User: The target is a bacterial toxin: MTLYVLRPRAQRDIEEIWDYTAATWSVAQAEAYIRQIQRSFEMLADDPRRGRNCEDIRAGYRRFRTGSHFIFYRTLEDGVDIVRILHQSMDFEQHL

The starting nanobody, numbered sequentially, is: QLQLVESGGGLVQPGGSLRLSCAASGFSFEFANMAWVRQPHGKGLEYIATIEMFSANIWYSDSVKGRFTISRDNAKNTLYLQMNSLKPEDTAMYYCARLRSEEEGYTIYYKGQGTQVTVSS

Structure prediction before any mutation:
Amino acid sequence: MTLYVLRPRAQRDIEEIWDYTAATWSVAQAEAYIRQIQRSFEMLADDPRRGRNCEDIRAGYRRFRTGSHFIFYRTLEDGVDIVRILHQSMDFEQHL
Amino acid sequence: QLQLVESGGGLVQPGGSLRLSCAASGFSFEFANMAWVRQPHGKGLEYIATIEMFSANIWYSDSVKGRFTISRDNAKNTLYLQMNSLKPEDTAMYYCARLRSEEEGYTIYYKGQGTQVTVSS
């Protein structure tokens, strides 16, 4: 089993996504959505090539869509390094 | 309303053990970074253990490493601190804290009222 690392900024992204989703829809929906995102981390740790290469934005990065967000990560020898989780509407280059 | 309620403190002899609990409410506990911090009488706060969201990483201060164990039960919204091999210098008010993630580390977002641990023969 491979592991994933959450950078502090990615943890902040999760906190912000939870706050927004809970305020906009409900606590239950926020919990379900964040669990979906966490499952995506586990899936990427198991198979880091599931995401797309995004060398055009940042060298060495990959991205994977989950819901309305993209998970930006780098491959580690035995897992993935979760760098950011950005809403699909954001300018990724500006926020990476 | 956000609440953190600590329990399990008390008087114990050196070498003894205690298990602290922290009941959390008013926020989604499982997505929060949590900590135990302590304050000896007349002194500042000391971070002693942290546990990240999803239990992704656990950290201990050198003063408690190997003796204390932080854990969480997300189904019960409860944070725990198992304290073994207690020493008189562990005497302090112990607080459960919710952390906010910063670019480089954590700040305390909310701290409970605390539970007193006294280690004395």

Reply: All structures and outcomes here are computed predictions, not measurements.

User: The first design has binder swaps F54Y, L99E and R100K. Phe54 nestles among target Leu6, Ile14, Ile34, Gln38 and Phe41, Leu99 grazes Glu15, and Arg100 lies against like-charged Arg12. Real talk, is this bad news for binding?

Reply: Yes, predicted binding suffers badly, and no reliable pose emerges. Tyrosine's hydroxyl may suit that greasy pocket poorly, but any of the swaps could be responsible.

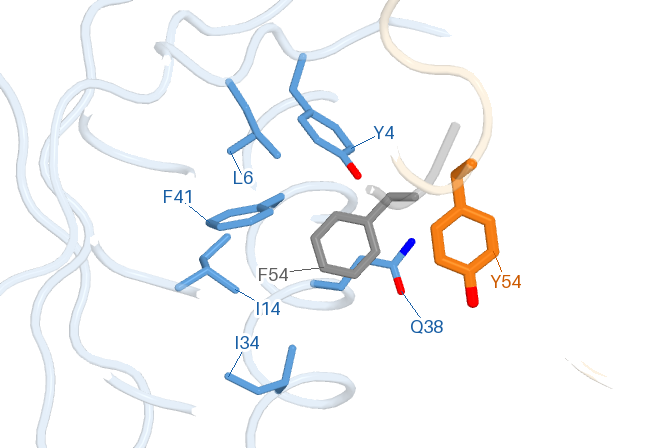
F54Y overlaid on the earlier pose, old side chain gray and new orange, with target residues including Leu6, Ile34 and Phe41 blue. These views use one predicted model apiece and draw its polar contacts as dashes; the description keeps to bonds found in a majority of the models.

User: Next come N33L, M53V and R100W. Asn33 hydrogen-bonds to target Gln11 and Glu15, Met53 touches Leu6, Gln11 and Ile14, and Arg100 meets Arg12. Is this worse than the template, our best so far?

Reply: Yes, it is predicted to be worse. Its placement is uncertain, so contacts cannot say why.

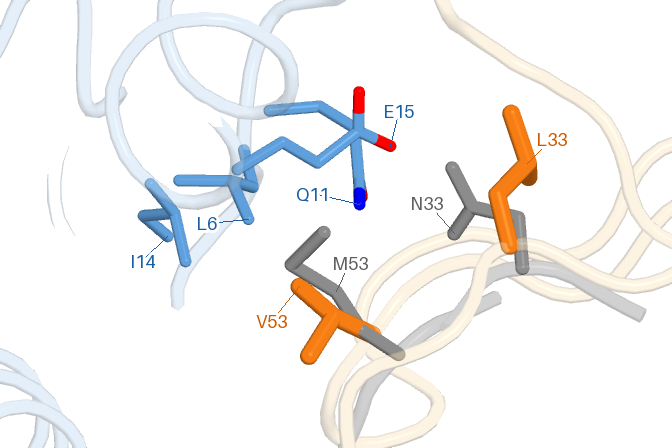
M53V and N33L with target Leu6, Gln11, Ile14 and Glu15.

User: Does N33G alone, removing the side chain bonded to target Gln11 and Glu15, enhance binding?

Reply: No, predicted binding is essentially unaltered, so the template stays. Gly33 makes no lasting contact and binder Ser101 loses its bond to target Gln11, suggesting these bonds are dispensable.

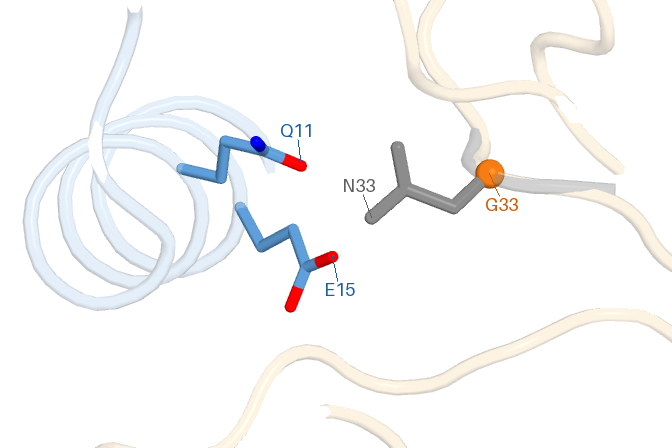
N33G with target Gln11 and Glu15.

User: Take N33T, E52T and F54L. Asn33 and Glu52 both bond to target Gln11, and Phe54 occupies the pocket. Tell me whether affinity is gained or lost.

Reply: Neither; computed affinity is about unchanged. Thr33 bonds to target Glu15 and Thr52 to Gln11, while Leu54 reaches only Ile34 and Gln38. New contacts from binder Ala56 and Asn57 to target Leu6 may compensate.

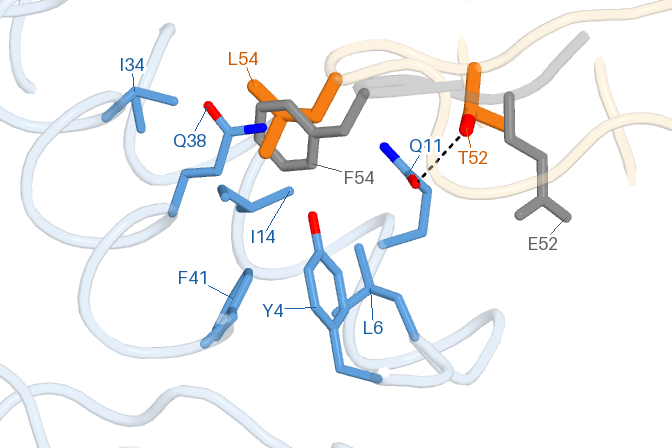
F54L and E52T with target Gln11, Ile34 and Gln38.

User: If F54M alone replaced the ring in the target's pocket, would the binder lose grip?

Reply: Yes, its modelled grip would loosen, with no dependable pose. Flexible methionine may fill the pocket less well than a flat ring.

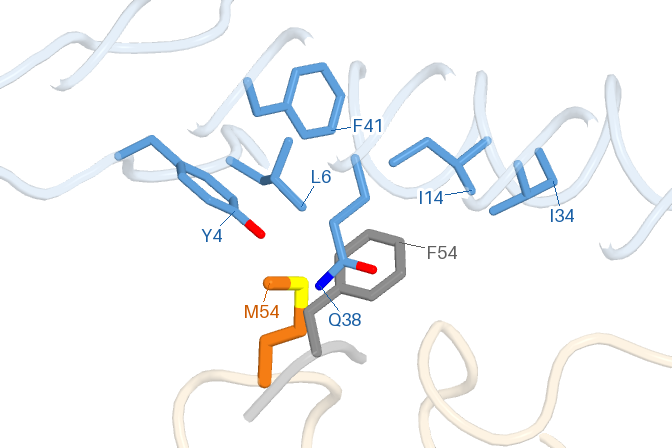
F54M with target Leu6, Ile14, Ile34 and Phe41.

User: Now N33S, E52G and Y109H. Asn33 and Glu52 bond to target Gln11; Tyr109 makes no regular contact. Is that bad news?

Reply: No, good news: predicted binding rises, and this becomes the template. Ser33 and Gly52 only brush target Gln11, and His109 stays clear. Binder Asn57 bonds to target Leu6's backbone, while binder Arg100 trades its closeness to Arg12 for a salt bridge with Asp19. Eased repulsion may help, though no single swap earns the credit.

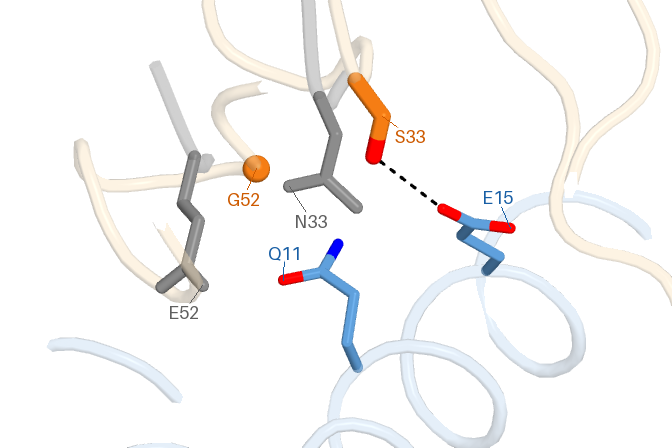
N33S and E52G with target Gln11 and Glu15.

User: Consider F31Y, G52R and M53D. Binder Phe31 rests against target Trp18, Glu31, Ile34 and Arg35, Gly52 skims Gln11, and Met53 touches Gln11 and Ile14. Is this worse than the template?

Reply: Yes, predicted binding is far worse, with no settled pose. Placing charge against the target's nonpolar Ile14 is one plausible cost.

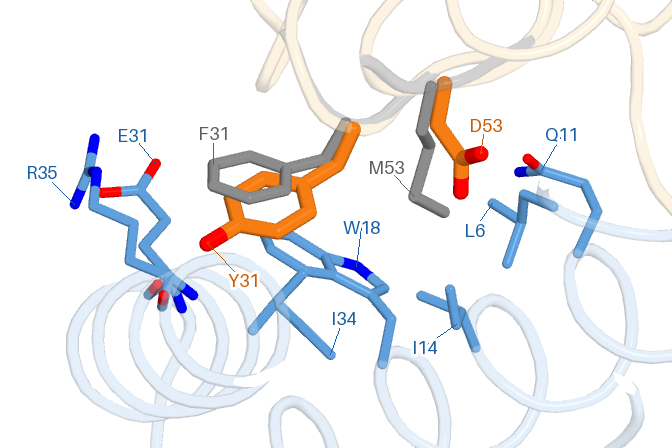
F31Y and M53D overlaid on the earlier pose, with target Ile14, Trp18 and Ile34.

User: What about F31M, N57F and S101R? Phe31 sits against target Trp18, Asn57 bonds to Leu6's backbone, and Ser101 touches Arg12 and bonds to Glu15. Do they enhance binding?

Reply: No, they sharply reduce predicted binding and leave the pose unresolved. Arginine at 101 might repel target Arg12, and losing the Phe31 ring could also hurt.

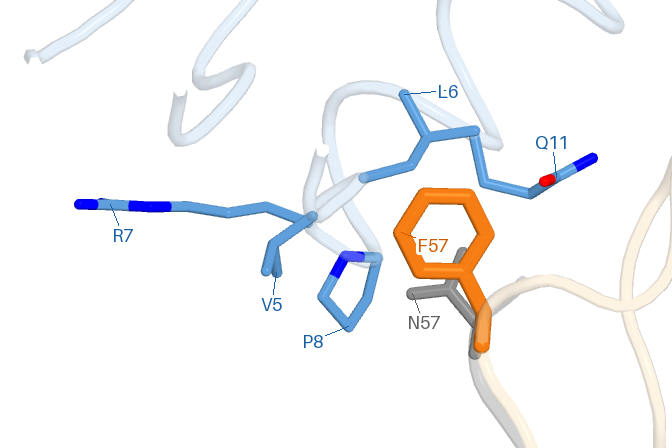
N57F overlaid on the earlier pose, with target Leu6, Pro8 and Gln11.

User: Next are G52Y, F54Y and E102Y. Gly52 grazes target Gln11, Phe54 contacts Leu6, Ile34 and Gln38, and Glu102 brushes Arg12. Does this design gain or lose affinity?

Reply: It loses predicted affinity. Tyr52 leans on target Gln11, Tyr54 exchanges Leu6 for Ile14, and Tyr102 skims Arg12 and Glu16. Binder Tyr106 replaces Ser101 in bonding to target Glu15, possibly a poor trade.

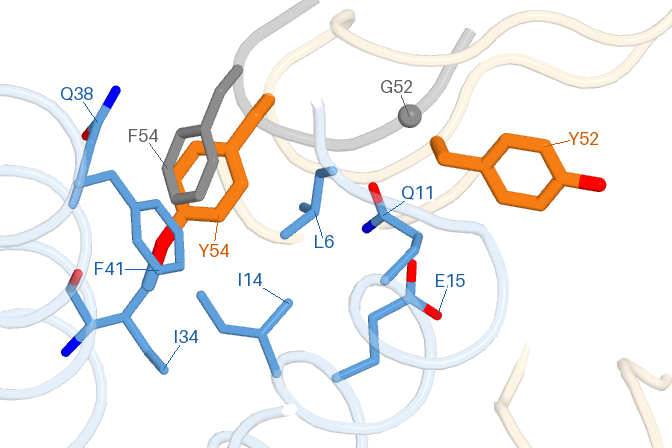
F54Y and G52Y with target Leu6, Gln11, Ile14 and Ile34.

User: Suppose G52E, E103D and E104Y. Gly52 lightly touches target Gln11, Glu103 grazes Arg12, and Glu104 has no consistent partner. Would the binder lose grip?

Reply: No, its expected grip stays about the same, and the template stands. Glu52 bonds to target Gln11, Asp103 forms a salt bridge with Arg9, and Tyr104 stays free. Losing binder Asn57's backbone bond may offset the gains.

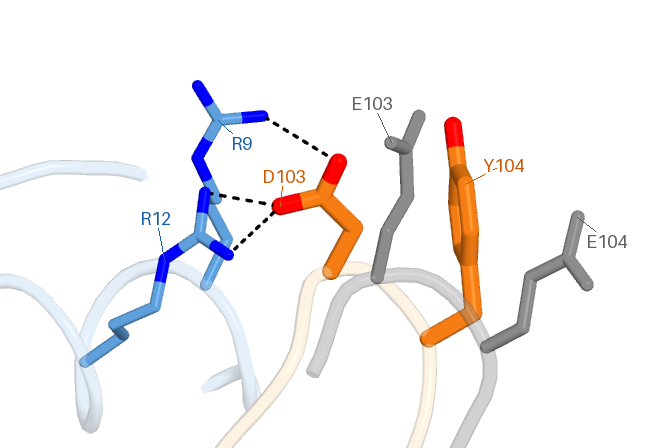
E103D and E104Y with target Arg9 and Arg12, the old binder overlaid on the new pose.

User: Now S28D, G52E and F54H. Ser28 touches target Trp18 and bonds to Glu31, Gly52 skims Gln11, and Phe54 fills the pocket. Frankly, is this bad news?

Reply: Yes, predicted binding suffers greatly, without a trustworthy pose. Aspartate may repel target Glu31, and histidine may be too polar for the pocket.

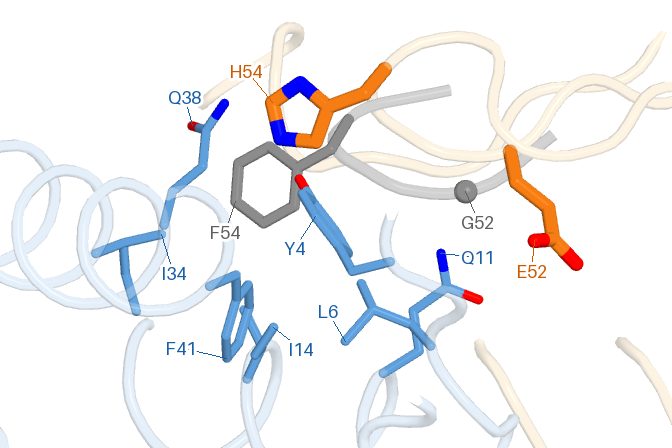
F54H and G52E with target Leu6, Gln11, Ile34 and Gln38.

User: With E30A, F54I and R100K, the old Glu30 pairs with target Arg35, Phe54 sits in the pocket, and Arg100 pairs with Asp19. Is this worse than the template?

Reply: Yes, it is predicted to be much worse, and its placement is unclear. Removing a salt bridge and the pocket's ring together may be costly.

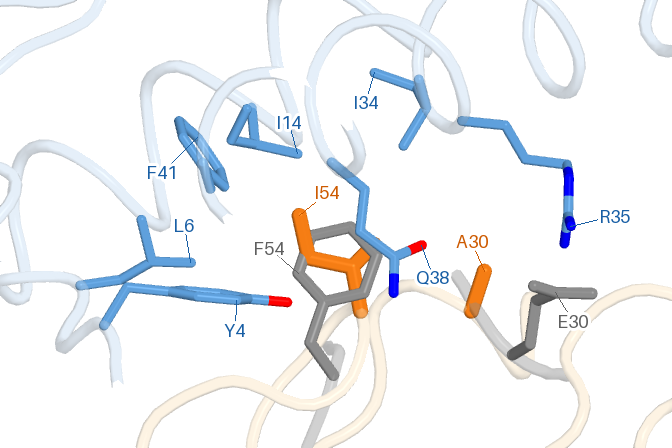
F54I and E30A with target Ile34, Arg35 and Gln38.

User: Does R100Y alone, changing the partner of target Asp19, enhance binding?

Reply: No, it reduces computed binding, and no clear pose results. Tyrosine cannot form that salt bridge, which probably matters.

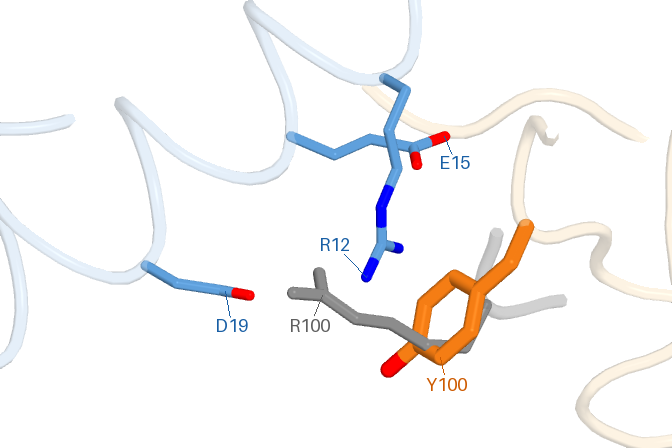
R100Y with target Arg12, Glu15 and Asp19.

User: Take S28T, A56M and S101T. Ser28 contacts target Trp18 and Glu31, Ala56 touches Leu6, and Ser101 meets Arg12 and Glu15. Tell me whether affinity rises or falls.

Reply: The design gains predicted affinity and becomes the template. Thr28 keeps the bond to target Glu31, Met56 reaches Tyr4, and Thr101 bonds to both Gln11 and Glu15. Binder Met53 also regains target Leu6. The larger side chains plausibly add packing while preserving hydrogen bonds.

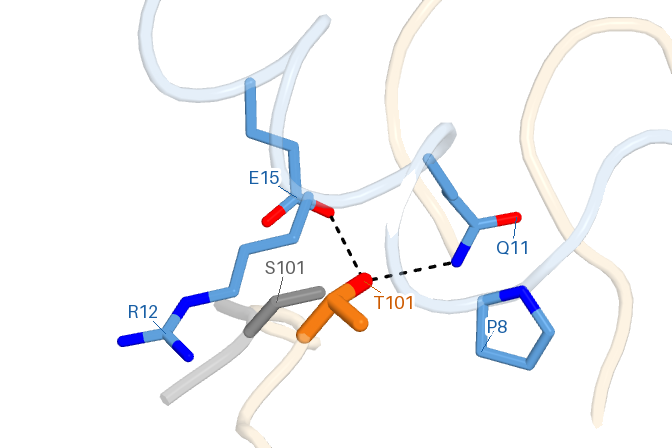
S101T with target Pro8, Gln11, Arg12 and Glu15.

User: Binder Phe29 has no lasting target contact. If F29V were made, would the grip loosen?

Reply: No, the modelled grip would tighten greatly, making this the template. Val29 also stays off the target, but binder Phe27 now meets target Trp18, Arg98 pairs with Asp19, and Thr101 reaches Pro8. Binder Thr28 and Ser33 give up bonds to target Glu31 and Gln11. The smaller side chain may let its loop settle differently.

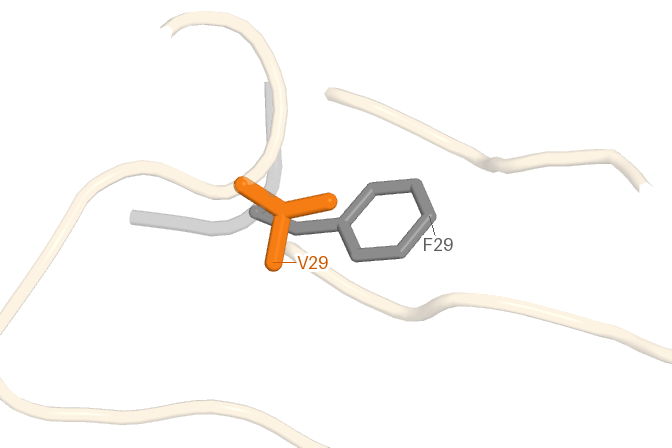
F29V, with no target residue close enough to draw.

User: Now T28S, M56A and T101S, keeping Val29. Thr28 touches target Trp18, Met56 covers Tyr4 and Leu6, and Thr101 engages Pro8, Gln11 and Glu15. Bad news for binding?

Reply: Yes, predicted binding suffers severely. Ser28 disengages, Ala56 merely grazes its partners, and Ser101 loses target Pro8 and the Gln11 bond. Binder Phe27 and Arg98 lose their new contacts too, so Val29's benefit may depend on some of these larger residues.

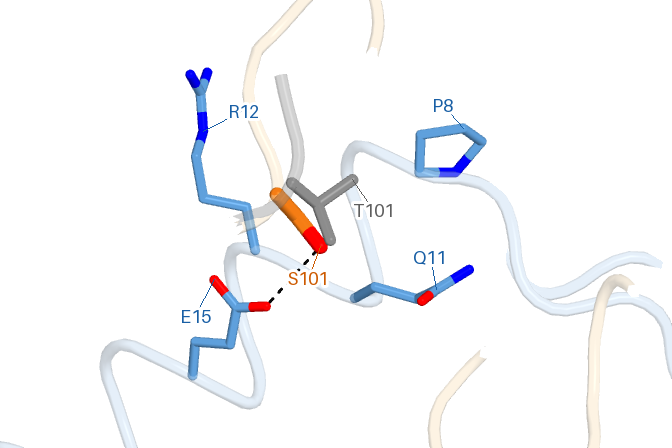
T101S with target Pro8, Gln11, Arg12 and Glu15.

User: Consider G26F, F31Q and F54N. Gly26 brushes target Trp18 and Val27, while binder Phe31 and Phe54 both touch target Ile34. Is this worse than the template?

Reply: Yes, computed binding is far worse, with no reliable pose. Replacing both rings with polar amides likely strips away hydrophobic packing.

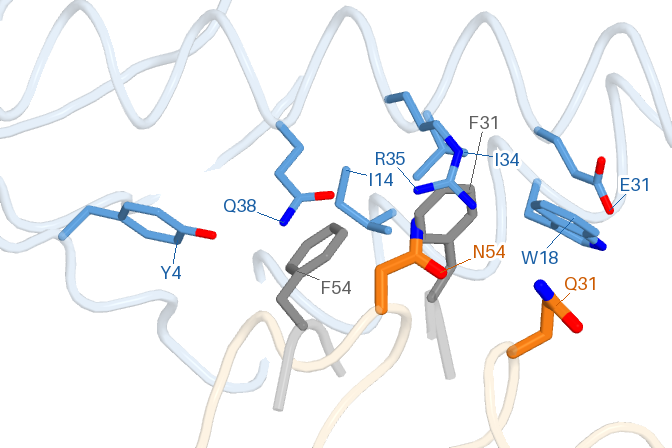
F54N and F31Q with target Trp18, Ile34 and Gln38.

User: What of M56G, N57R and T101A? Met56 lies on target Tyr4 and Leu6, Asn57 skims Gln11, and Thr101 touches Pro8 and bonds to Gln11 and Glu15. Do they enhance binding?

Reply: No, they reduce predicted binding. Gly56 and Arg57 find no stable partners, while Ala101 keeps only packing against target Gln11 and a backbone bond to Glu15. Binder Arg100's salt bridge also goes. The missing methionine and hydroxyl are likely contributors.

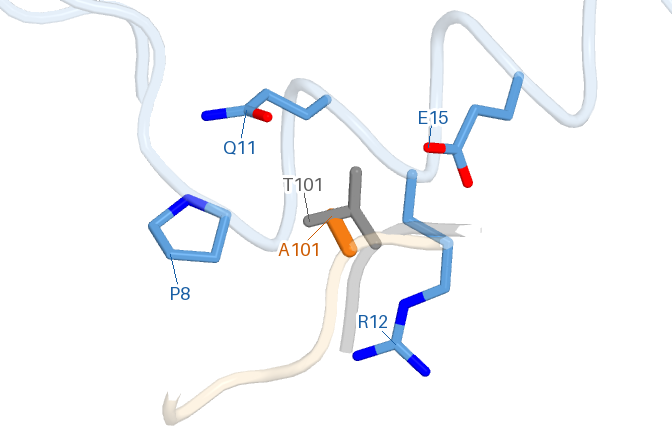
T101A with target Pro8, Gln11, Arg12 and Glu15.

User: Which design is best overall?

Reply: The one carrying S28T, F29V, N33S, E52G, A56M, S101T and Y109H, confidently modelled and predicted to bind far better than the start: QLQLVESGGGLVQPGGSLRLSCAASGFTVEFASMAWVRQPHGKGLEYIATIGMFSMNIWYSDSVKGRFTISRDNAKNTLYLQMNSLKPEDTAMYYCARLRTEEEGYTIHYKGQGTQVTVSS

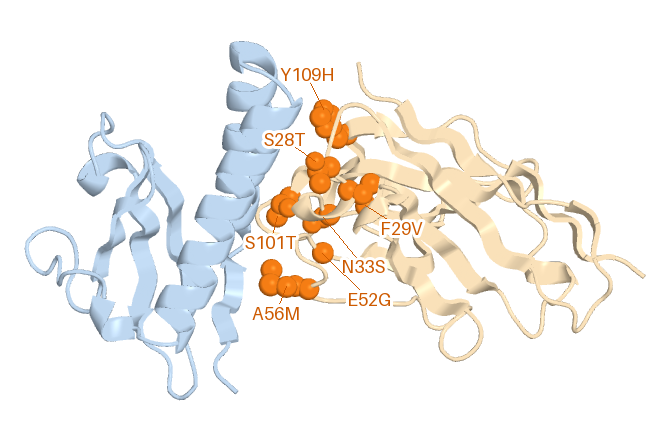
The final complex, target pale blue and binder pale orange, with changed side chains as orange spheres.

User: What does this target want from a binder?

Reply: The predictions favor a hydrophobic center: binder Phe31 against target Trp18 and Ile34, Phe54 among Leu6, Ile34 and Gln38, and methionines at 53 and 56 around Leu6. They also favor threonine at 101, bonding to target Gln11 and Glu15, and valine at 29, which seems to help binder Phe27 and Thr28 meet target Trp18.

Complementary charges complete the interface: binder Glu30, Glu102 and Glu103 pair with target Arg35, Arg12 and Arg9, and binder Arg98 and Arg100 with target Asp19. Small residues suffice at binder positions 33 and 52.

The predictions argue against removing the charge at 100 or putting methionine at 54. Judging from combined swaps, they also disfavor polar residues at 31, 53 and 54, and shrinking 56 and 101 together.